# Designing a minibinder against a Streptomyces tetratricopeptide repeat protein

The site on this Streptomyces tetratricopeptide repeat protein poses a problem of mixed chemistry. Its helices expose alanine, leucine and valine side chains among arginines, aspartates and histidines, so a binder must cover a nonpolar surface while accommodating charges of both signs. Every judgement of binding here is inferred from predicted structures, and nothing has been measured.

The target sequence is: MIHAKLGDLTAAEEHLHLALDIHGLDRKRTRAIVLADLGHVQLKRGNSETALATWREFLDCADGVQSVRINDGLTNIAARVTSMPDSRAAAELGERIAARA

The starting binder, a helical protein of 89 residues, is: MKSLREAIKEHLAEVRRLSGDPPEVGSEAIEMIEGIFANADEDDEDDDLARMYILVALVLEESGDPELERALRRFGEYLAELIAERARQ

Folding the sequences together gives this model.
Amino acid sequence: MIHAKLGDLTAAEEHLHLALDIHGLDRKRTRAIVLADLGHVQLKRGNSETALATWREFLDCADGVQSVRINDGLTNIAARVTSMPDSRAAAELGERIAARA
Amino acid sequence: MKSLREAIKEHLAEVRRLSGDPPEVGSEAIEMIEGIFANADEDDEDDDLARMYILVALVLEESGDPELERALRRFGEYLAELIAERARQ
Repeated sequence: MIHAKLGDLTAAEEHLHLALDIHGLDRKRTRAIVLADLGHVQLKRGNSETALATWREFLDCADGVQSVRINDGLTNIAARVTSMPDSRAAAELGERIAARA
Repeated sequence: MKSLREAIKEHLAEVRRLSGDPPEVGSEAIEMIEGIFANADEDDEDDDLARMYILVALVLEESGDPELERALRRFGEYLAELIAERARQ
């Protein structure tokens, strides 16, 4: 079952940007929340490096933004990275999340 | 405005039925959409709609079943319409 799924994730990200622009959503807050979700999908698909990069972008985008949904995202990502013990990138991400608290 | 929760629930139920039980296609994303819907909060409704929209797009990219694709497109179009409606208010 070989698909061009990685290109599909790029297309989905482009659709997100278009939807945010068209519909007038708070781009920073909503973008951050969606980035958190996207990373979980990427990780489940086996694309762990991509997921960690997406979550770094989530943290950058969430900087200075207050939202219950962002806090939920932080909690969920923190829990997930603890299950990745051999990843320096995951450990660094967990440290960033802890420092933000 | 009767009852955007009921309309989303109907779209989700159709997508879930068409993807199987348990879902084989896009199962993680569908489960995430269901979780977002179950925990939806009026304070974050716009965020929850945007989250569901992008996840629907991801499942659509994975689908090879024309009937599921149609259901996903209808769901995505409905979500986009809701997002646009709320932005005008």

In the starting model, binder helix 3 lays Ile54 and Leu58 on the nonpolar surface, while Asp47, Asp48, Arg51 and Glu62 form salt bridges with target Arg29, Arg69, Asp37 and Arg45, respectively. Helices 2 and 4 flank it. Each round changes the binder, starting from the best design so far, and is judged against that design.

## The central helix and the loop before it

Round 1 combines Asp47Met and Arg51Pro in helix 3, and the variant is predicted to bind worse. Asp47 originally pairs with target Arg29 and hydrogen-bonds to Thr30, while Arg51 pairs with target Asp37. The variant has no reliable placement on the target. Both charges disappear and proline can disrupt a helix, so either change could be responsible.

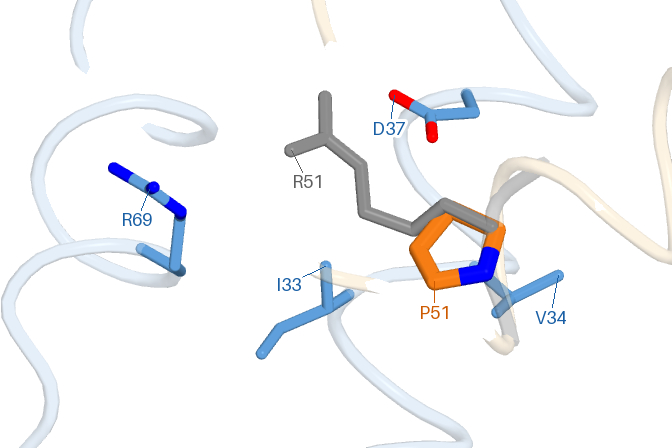
Arg51Pro, overlaid on the earlier pose near target Ile33, Asp37 and Arg69, with the old side chain gray, the new one orange and target residues blue. Each close-up shows one of several predicted models, with close polar atoms joined by dashes; the text goes by what most predictions agree on, which may be fewer bonds.

With Asp44Gln and Ile54Phe in place in round 2, predicted binding rises sharply. In the loop, Gln44 gives up a salt bridge to target Arg69 but lies against it and Val68. Phe54 keeps isoleucine's contacts with target Ala12, Leu16 and Val34 and extends to Leu9 and Leu38, plausibly filling the nonpolar patch better. The binder also shifts: its Glu28 gains a salt bridge to target Arg45, and its Asp47 loses the bond to Thr30. The credit cannot be divided, and both changes are carried forward.

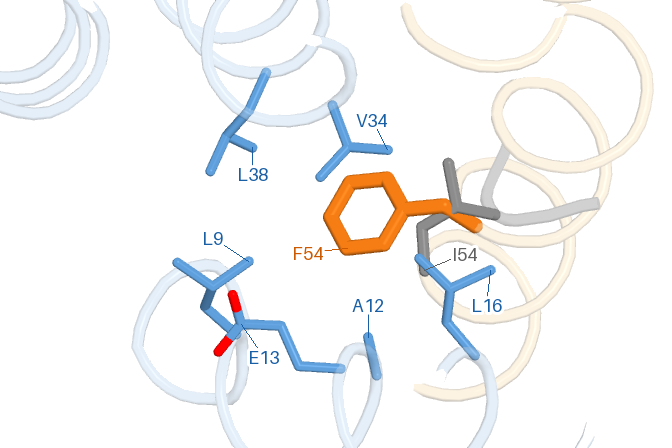
Ile54Phe among target Leu9, Ala12, Leu16, Val34 and Leu38.

Round 3 introduces Gln44Val and Ile83Tyr, likely giving a much poorer binder. Valine loses glutamine's hold on target Val68 and Arg69. In helix 4, Tyr83 gains a hydrogen bond involving the backbone at target His23 but loses isoleucine's contact with Leu20. New contacts elsewhere, including a salt bridge from binder Glu45 to target Arg69, apparently do not compensate.

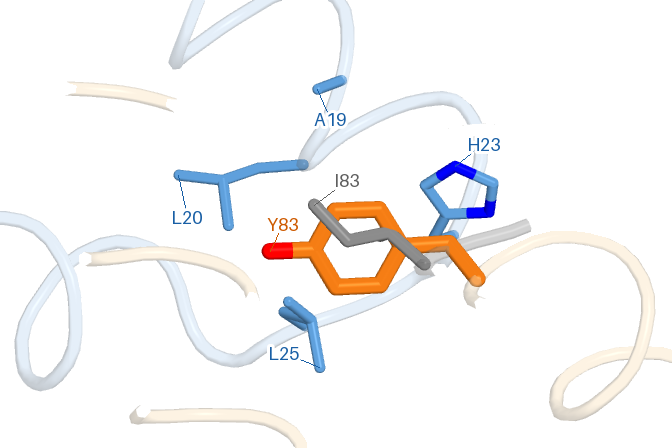
Ile83Tyr beside target Ala19, Leu20, His23 and Leu25.

## Helices 2 and 3 and the charged border

The round 4 variant, with Gly26Glu, Ala29Trp, Asp47Glu and Glu61Asp, is predicted to bind far worse. No dependable pose emerges. Gly26 and Ala29 only graze target Arg45 and Val41, so larger side chains may crowd helix 2. The other changes keep their charge but alter its reach, at the salt bridge to target Arg29 and near target Asp8.

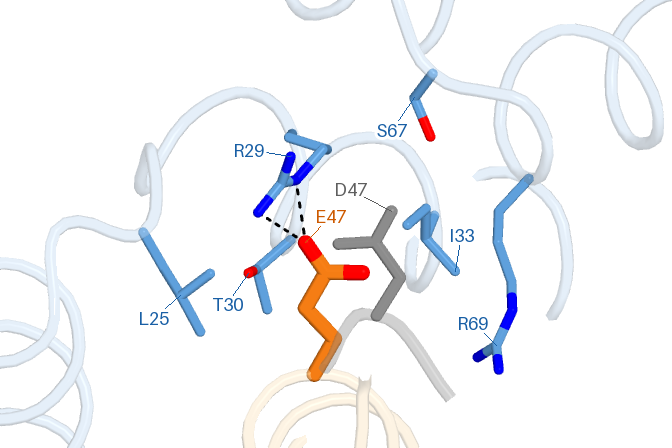
Asp47Glu near target Arg29, Thr30 and Ile33.

With Val59Ala alone in round 5, expected binding falls. Neither side chain at this helix 3 position keeps steady contact with the target. Binder Glu62 gains packing on target Arg45, while binder Glu28 loses its salt bridge to that arginine. The effect seems indirect, perhaps through the binder's own packing.

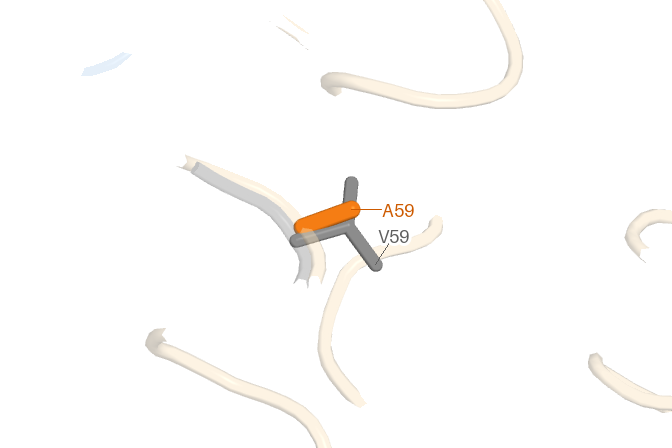
Val59Ala, with the old binder overlaid on the new pose and no target residue close enough to draw.

Round 6 brings Glu28Ala, Ala29Ile, Asp47Arg and Glu61Val, and likely a far weaker binder. The model cannot place it with confidence. The acids that pair with target Arg45 and Arg29 are both gone, and the latter gives way to a potentially repulsive positive charge. Ile29 adds bulk by target Val41. Any relief from removing Glu61 near target Asp8 is hidden.

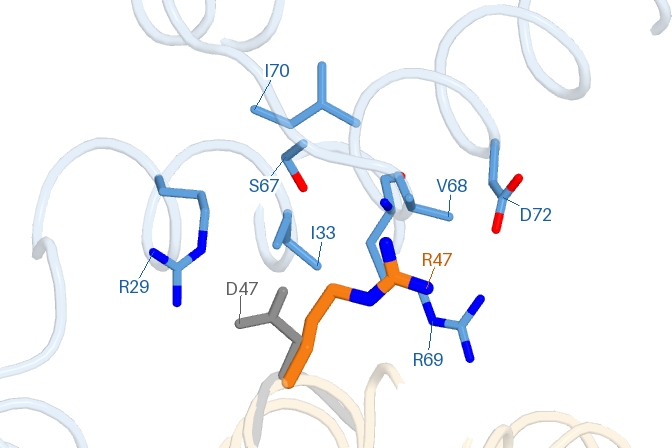
Asp47Arg, overlaid on the earlier pose near target Arg29, Ile33 and Arg69.

For the Met32Leu and Gln44Trp variant of round 7, modelled binding is much worse. Met32 in helix 2 rests on target His40 and Val41, which the shorter, branched leucine only brushes. Tryptophan loses the loop's contacts with target Val68 and Arg69. Binder Asp47 regains its bond to target Thr30, but binder Tyr53 leaves target His15.

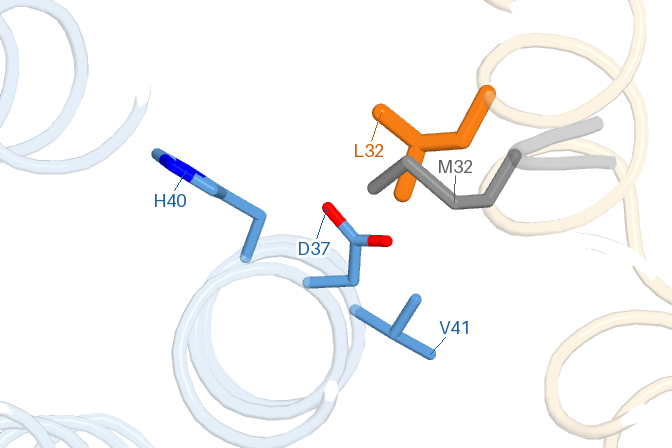
Met32Leu beside target Asp37, His40 and Val41.

With Asp46Glu and Arg51Gly in round 8, predicted binding drops steeply. No convincing pose remains. Asp46 lies against target Leu25, and glutamate lengthens it. Glycine removes the side chain that covers target Ile33 and pairs with Asp37, and may also loosen helix 3.

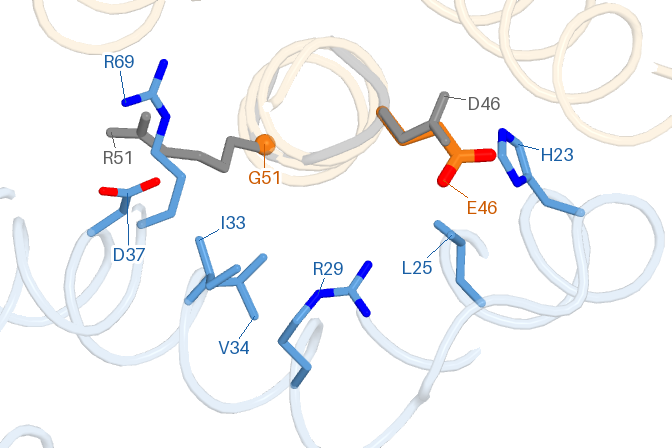
Arg51Gly and Asp46Glu, overlaid on the earlier pose near target Leu25, Ile33 and Asp37.

Round 9 pairs Ala29Ser with Arg51Lys, likely making a much poorer binder. Its position on the target is uncertain. Lysine keeps the charge but lacks the flat, branched guanidinium group that meets target Asp37. Arginine's shape may therefore matter, although serine also puts a polar group beside target Val41.

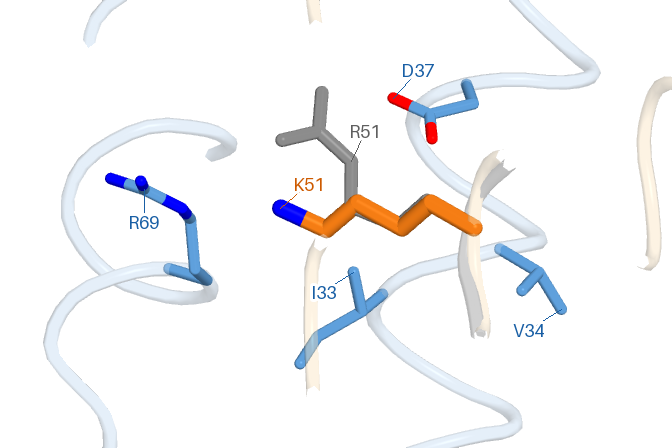
Arg51Lys, overlaid on the earlier pose near target Ile33, Asp37 and Arg69.

In round 10, the Glu28Gln and Gln44Asp variant is predicted to bind far worse. Neutral Gln28 still touches target Lys44 but loses Arg45 and its salt bridge. Asp44 recovers its original salt bridge to target Arg69 and gives up Val68. Since Phe54 remains, the ring alone does not guarantee the advantage seen in round 2.

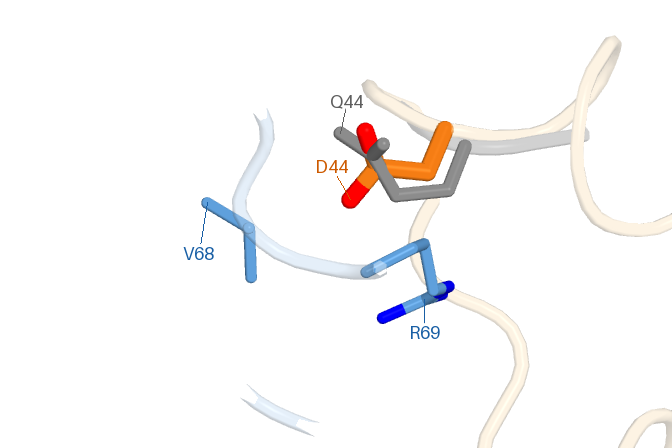
Gln44Asp beside target Val68 and Arg69.

With Ala29Ser and Ile36Arg in round 11, expected binding falls greatly. The binder finds no trustworthy pose. Ile36 in helix 2 lightly touches target Asp37, and an arginine could pair with that acid, but might crowd binder Arg51, which already does so. Ala29Ser is shared with round 9 and could account for both results.

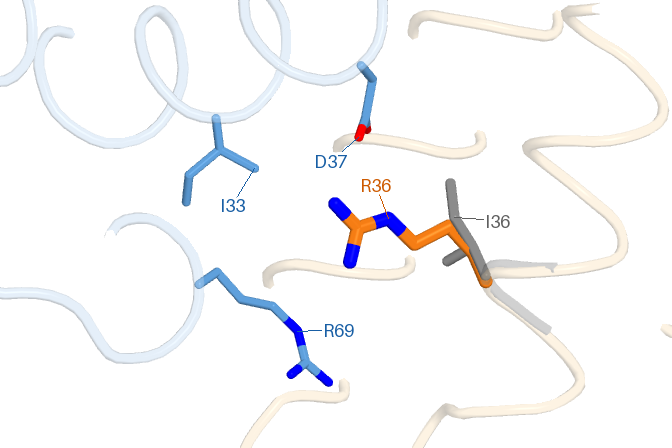
Ile36Arg, overlaid on the earlier pose near target Ile33, Asp37 and Arg69.

## Helix 3 on the nonpolar patch

Round 12 makes Ala50Leu and Phe54Leu, and the result is likely a far poorer binder. It has no reliable pose. Ala50 sits just within reach of target Leu16, Leu20, Thr30 and Val34, where leucine may be too large. At position 54, leucine probably covers less of the patch than the ring does.

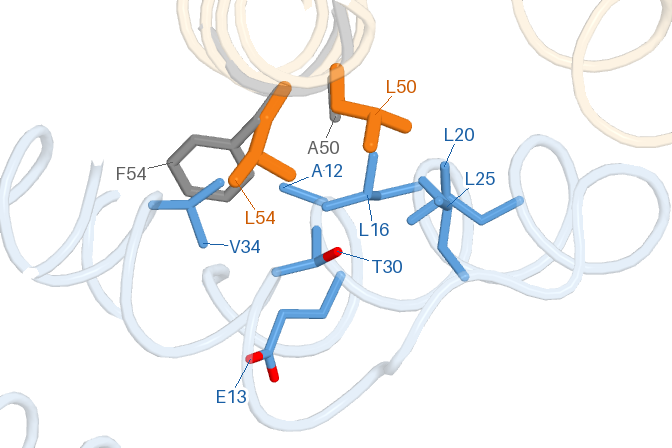
Phe54Leu and Ala50Leu, overlaid on the earlier pose near target Ala12, Leu16, Leu20 and Val34.

The round 13 variant, carrying Ala40Val, Asp47Ser, Phe54Tyr and Ala80Gly, is predicted to bind much worse. Its placement is again doubtful. Serine cannot form the salt bridge to target Arg29, and tyrosine brings a hydroxyl into nonpolar surroundings. The two alanines make only glancing contact with target Arg69 and Ala19. No single cause can be isolated.

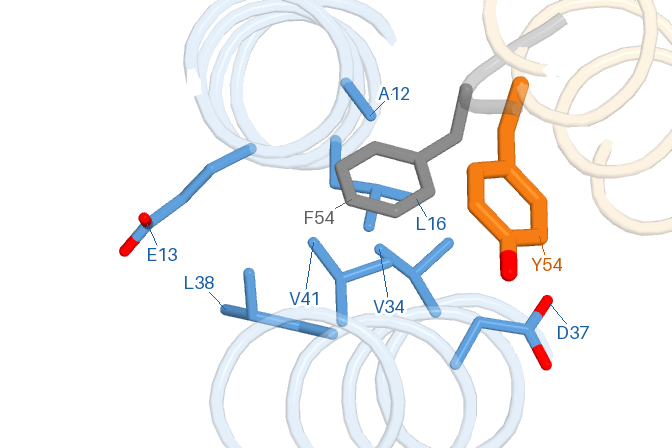
Phe54Tyr among target Ala12, Leu16, Val34 and Leu38.

With Ala57Gly alone in round 14, predicted binding rises. Alanine rests on target Ala12, whereas glycine lightly touches His15. Binder Asp47 and Arg51 gain packing against target Arg69 and Asp37, respectively. Glycine usually destabilizes helices, but here losing a methyl group may let helix 3 settle more favorably. Gly57 is kept.

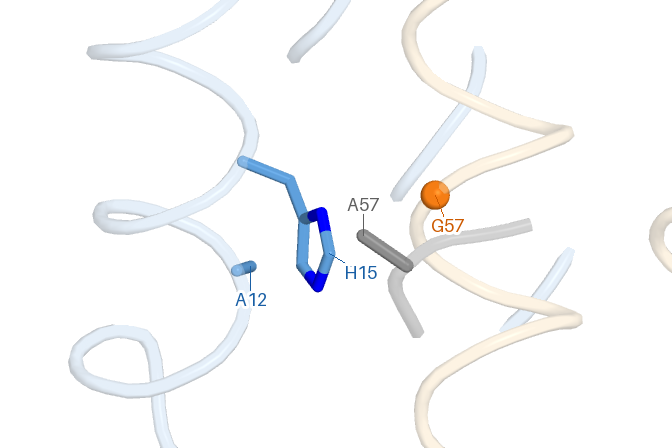
Ala57Gly beside target Ala12 and His15.

## Helix 4 and the edges of the site

Round 15 tests Ile83Arg, which likely yields a much weaker binder. Isoleucine lies against target Ile22 and Leu25. Arginine keeps Ile22 and hydrogen-bonds to His23, but loses Leu25 and approaches target Arg27, where repulsion may outweigh the new bond. Binder Asp47 also loses contact with target Arg69.

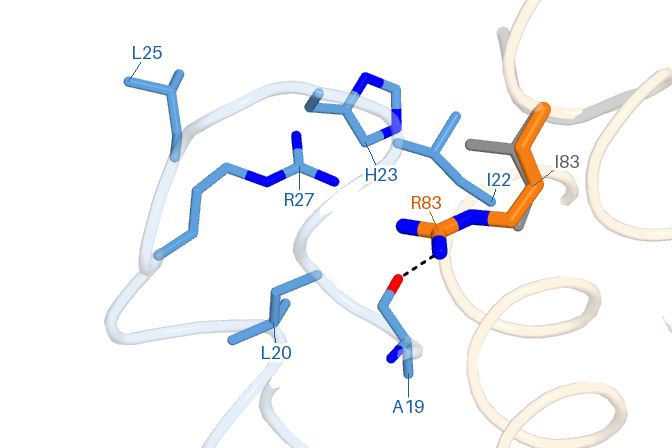
Ile83Arg near target Ile22, His23, Leu25 and Arg27.

In round 16, the variant combining Glu24Pro, Glu69Arg, Ala80Gln and Ile83Arg is predicted to bind better. Arg83 now lies on target Ala19 and Ile22 and hydrogen-bonds to the Ala19 backbone, without the close approach to Arg27. Gln80 skims target Leu18 and Ile22, where alanine packed on Ile22. Binder positions 24 and 69 have no steady target contact before or after. Binder Asp47 regains its bond to target Thr30, while contacts with target Arg45, Val68 and Arg69 are trimmed. The accompanying changes may steer Arg83 into a better position, though which one matters is unknown. All four are carried forward.

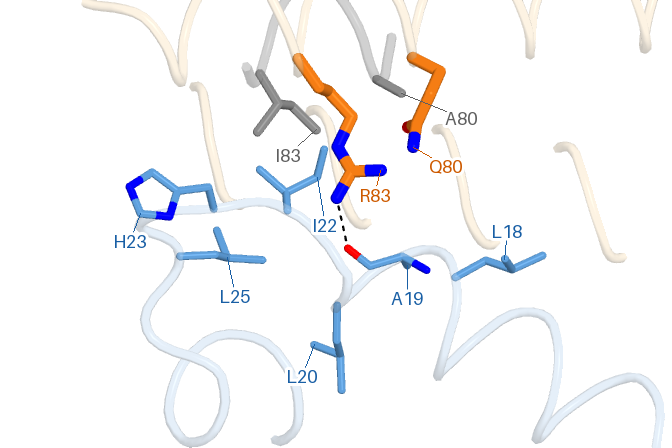
Ile83Arg and Ala80Gln near target Leu18, Ala19 and Ile22.

With Arg83Tyr in round 17, modelled binding falls sharply. Tyrosine keeps none of arginine's contacts with target Ala19 and Ile22. The losses extend to helix 3, where Tyr53 leaves target Leu18, Leu58 leaves Ala12, and Glu61 loses a hydrogen bond to His15. In this setting, Arg83 appears to help seat the whole binder.

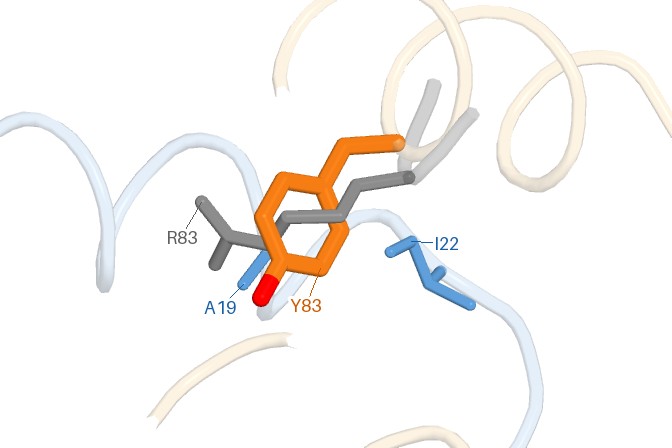
Arg83Tyr near target Ala19 and Ile22, with the old binder overlaid on the new pose.

Round 18 combines Gln44Tyr and Ala84Leu, likely giving a poorer binder. Leu84 in helix 4 firms up alanine's faint contact with target Ile22. However, tyrosine loses glutamine's contact with target Arg69, and binder Asn39 loses its backbone hydrogen bond to that arginine. These losses may outweigh the added packing.

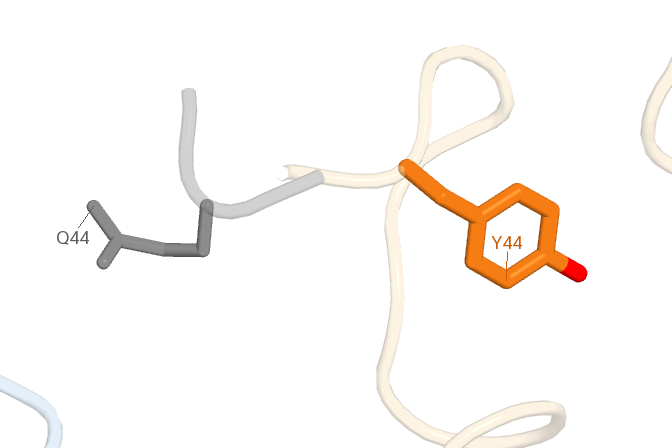
Gln44Tyr, with the old binder overlaid on the new pose and no target residue close enough to draw.

## The interface as a whole

The best design overall comes from round 16 and carries Glu24Pro, Asp44Gln, Ile54Phe, Ala57Gly, Glu69Arg, Ala80Gln and Ile83Arg. It is predicted to bind far better than the start, with a confidently modelled interface.

Its sequence is: MKSLREAIKEHLAEVRRLSGDPPPVGSEAIEMIEGIFANADEDQEDDDLARMYFLVGLVLEESGDPELRRALRRFGEYLQELRAERARQ

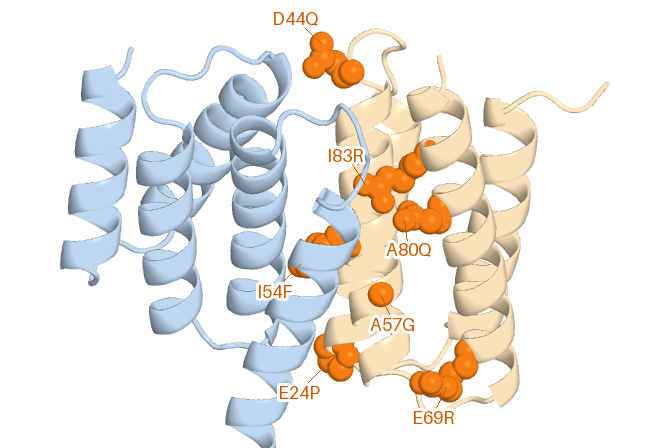
The final complex, with the target pale blue, the binder pale orange and side chains that differ from the start as orange spheres.

The predictions favor a nonpolar center on binder helix 3. Phe54 covers target His15, Leu16, Val34 and Leu38, flanked by Tyr53 on Leu18 and Ala19 and by Leu58 on Ala12. Position 57 favors glycine over alanine, and in the final model its backbone hydrogen-bonds to target His15, which binder Glu61 also engages.

Around this center, the favored design matches the target's charges: Asp47 meets Arg29, Asp48 meets Arg69, Arg51 meets Asp37, and Glu62 meets Arg45. At the edges, it uses flexible side chains, with Met32 on target Asp37 and His40 and Gln44 on target Arg69. Arg83 is favored only alongside its round 16 companions, where it reaches the target's Ala19 backbone.

The predictions argue against valine or aromatic residues at binder position 44, tyrosine at 83, trimming Val59, and placing a positive charge near target Arg27. Every variant that replaces Ala29, Asp47, Arg51 or Phe54 also fares worse, even with similar side chains. Those changes always come in combination, so these residues are prudent to keep rather than proven individually essential.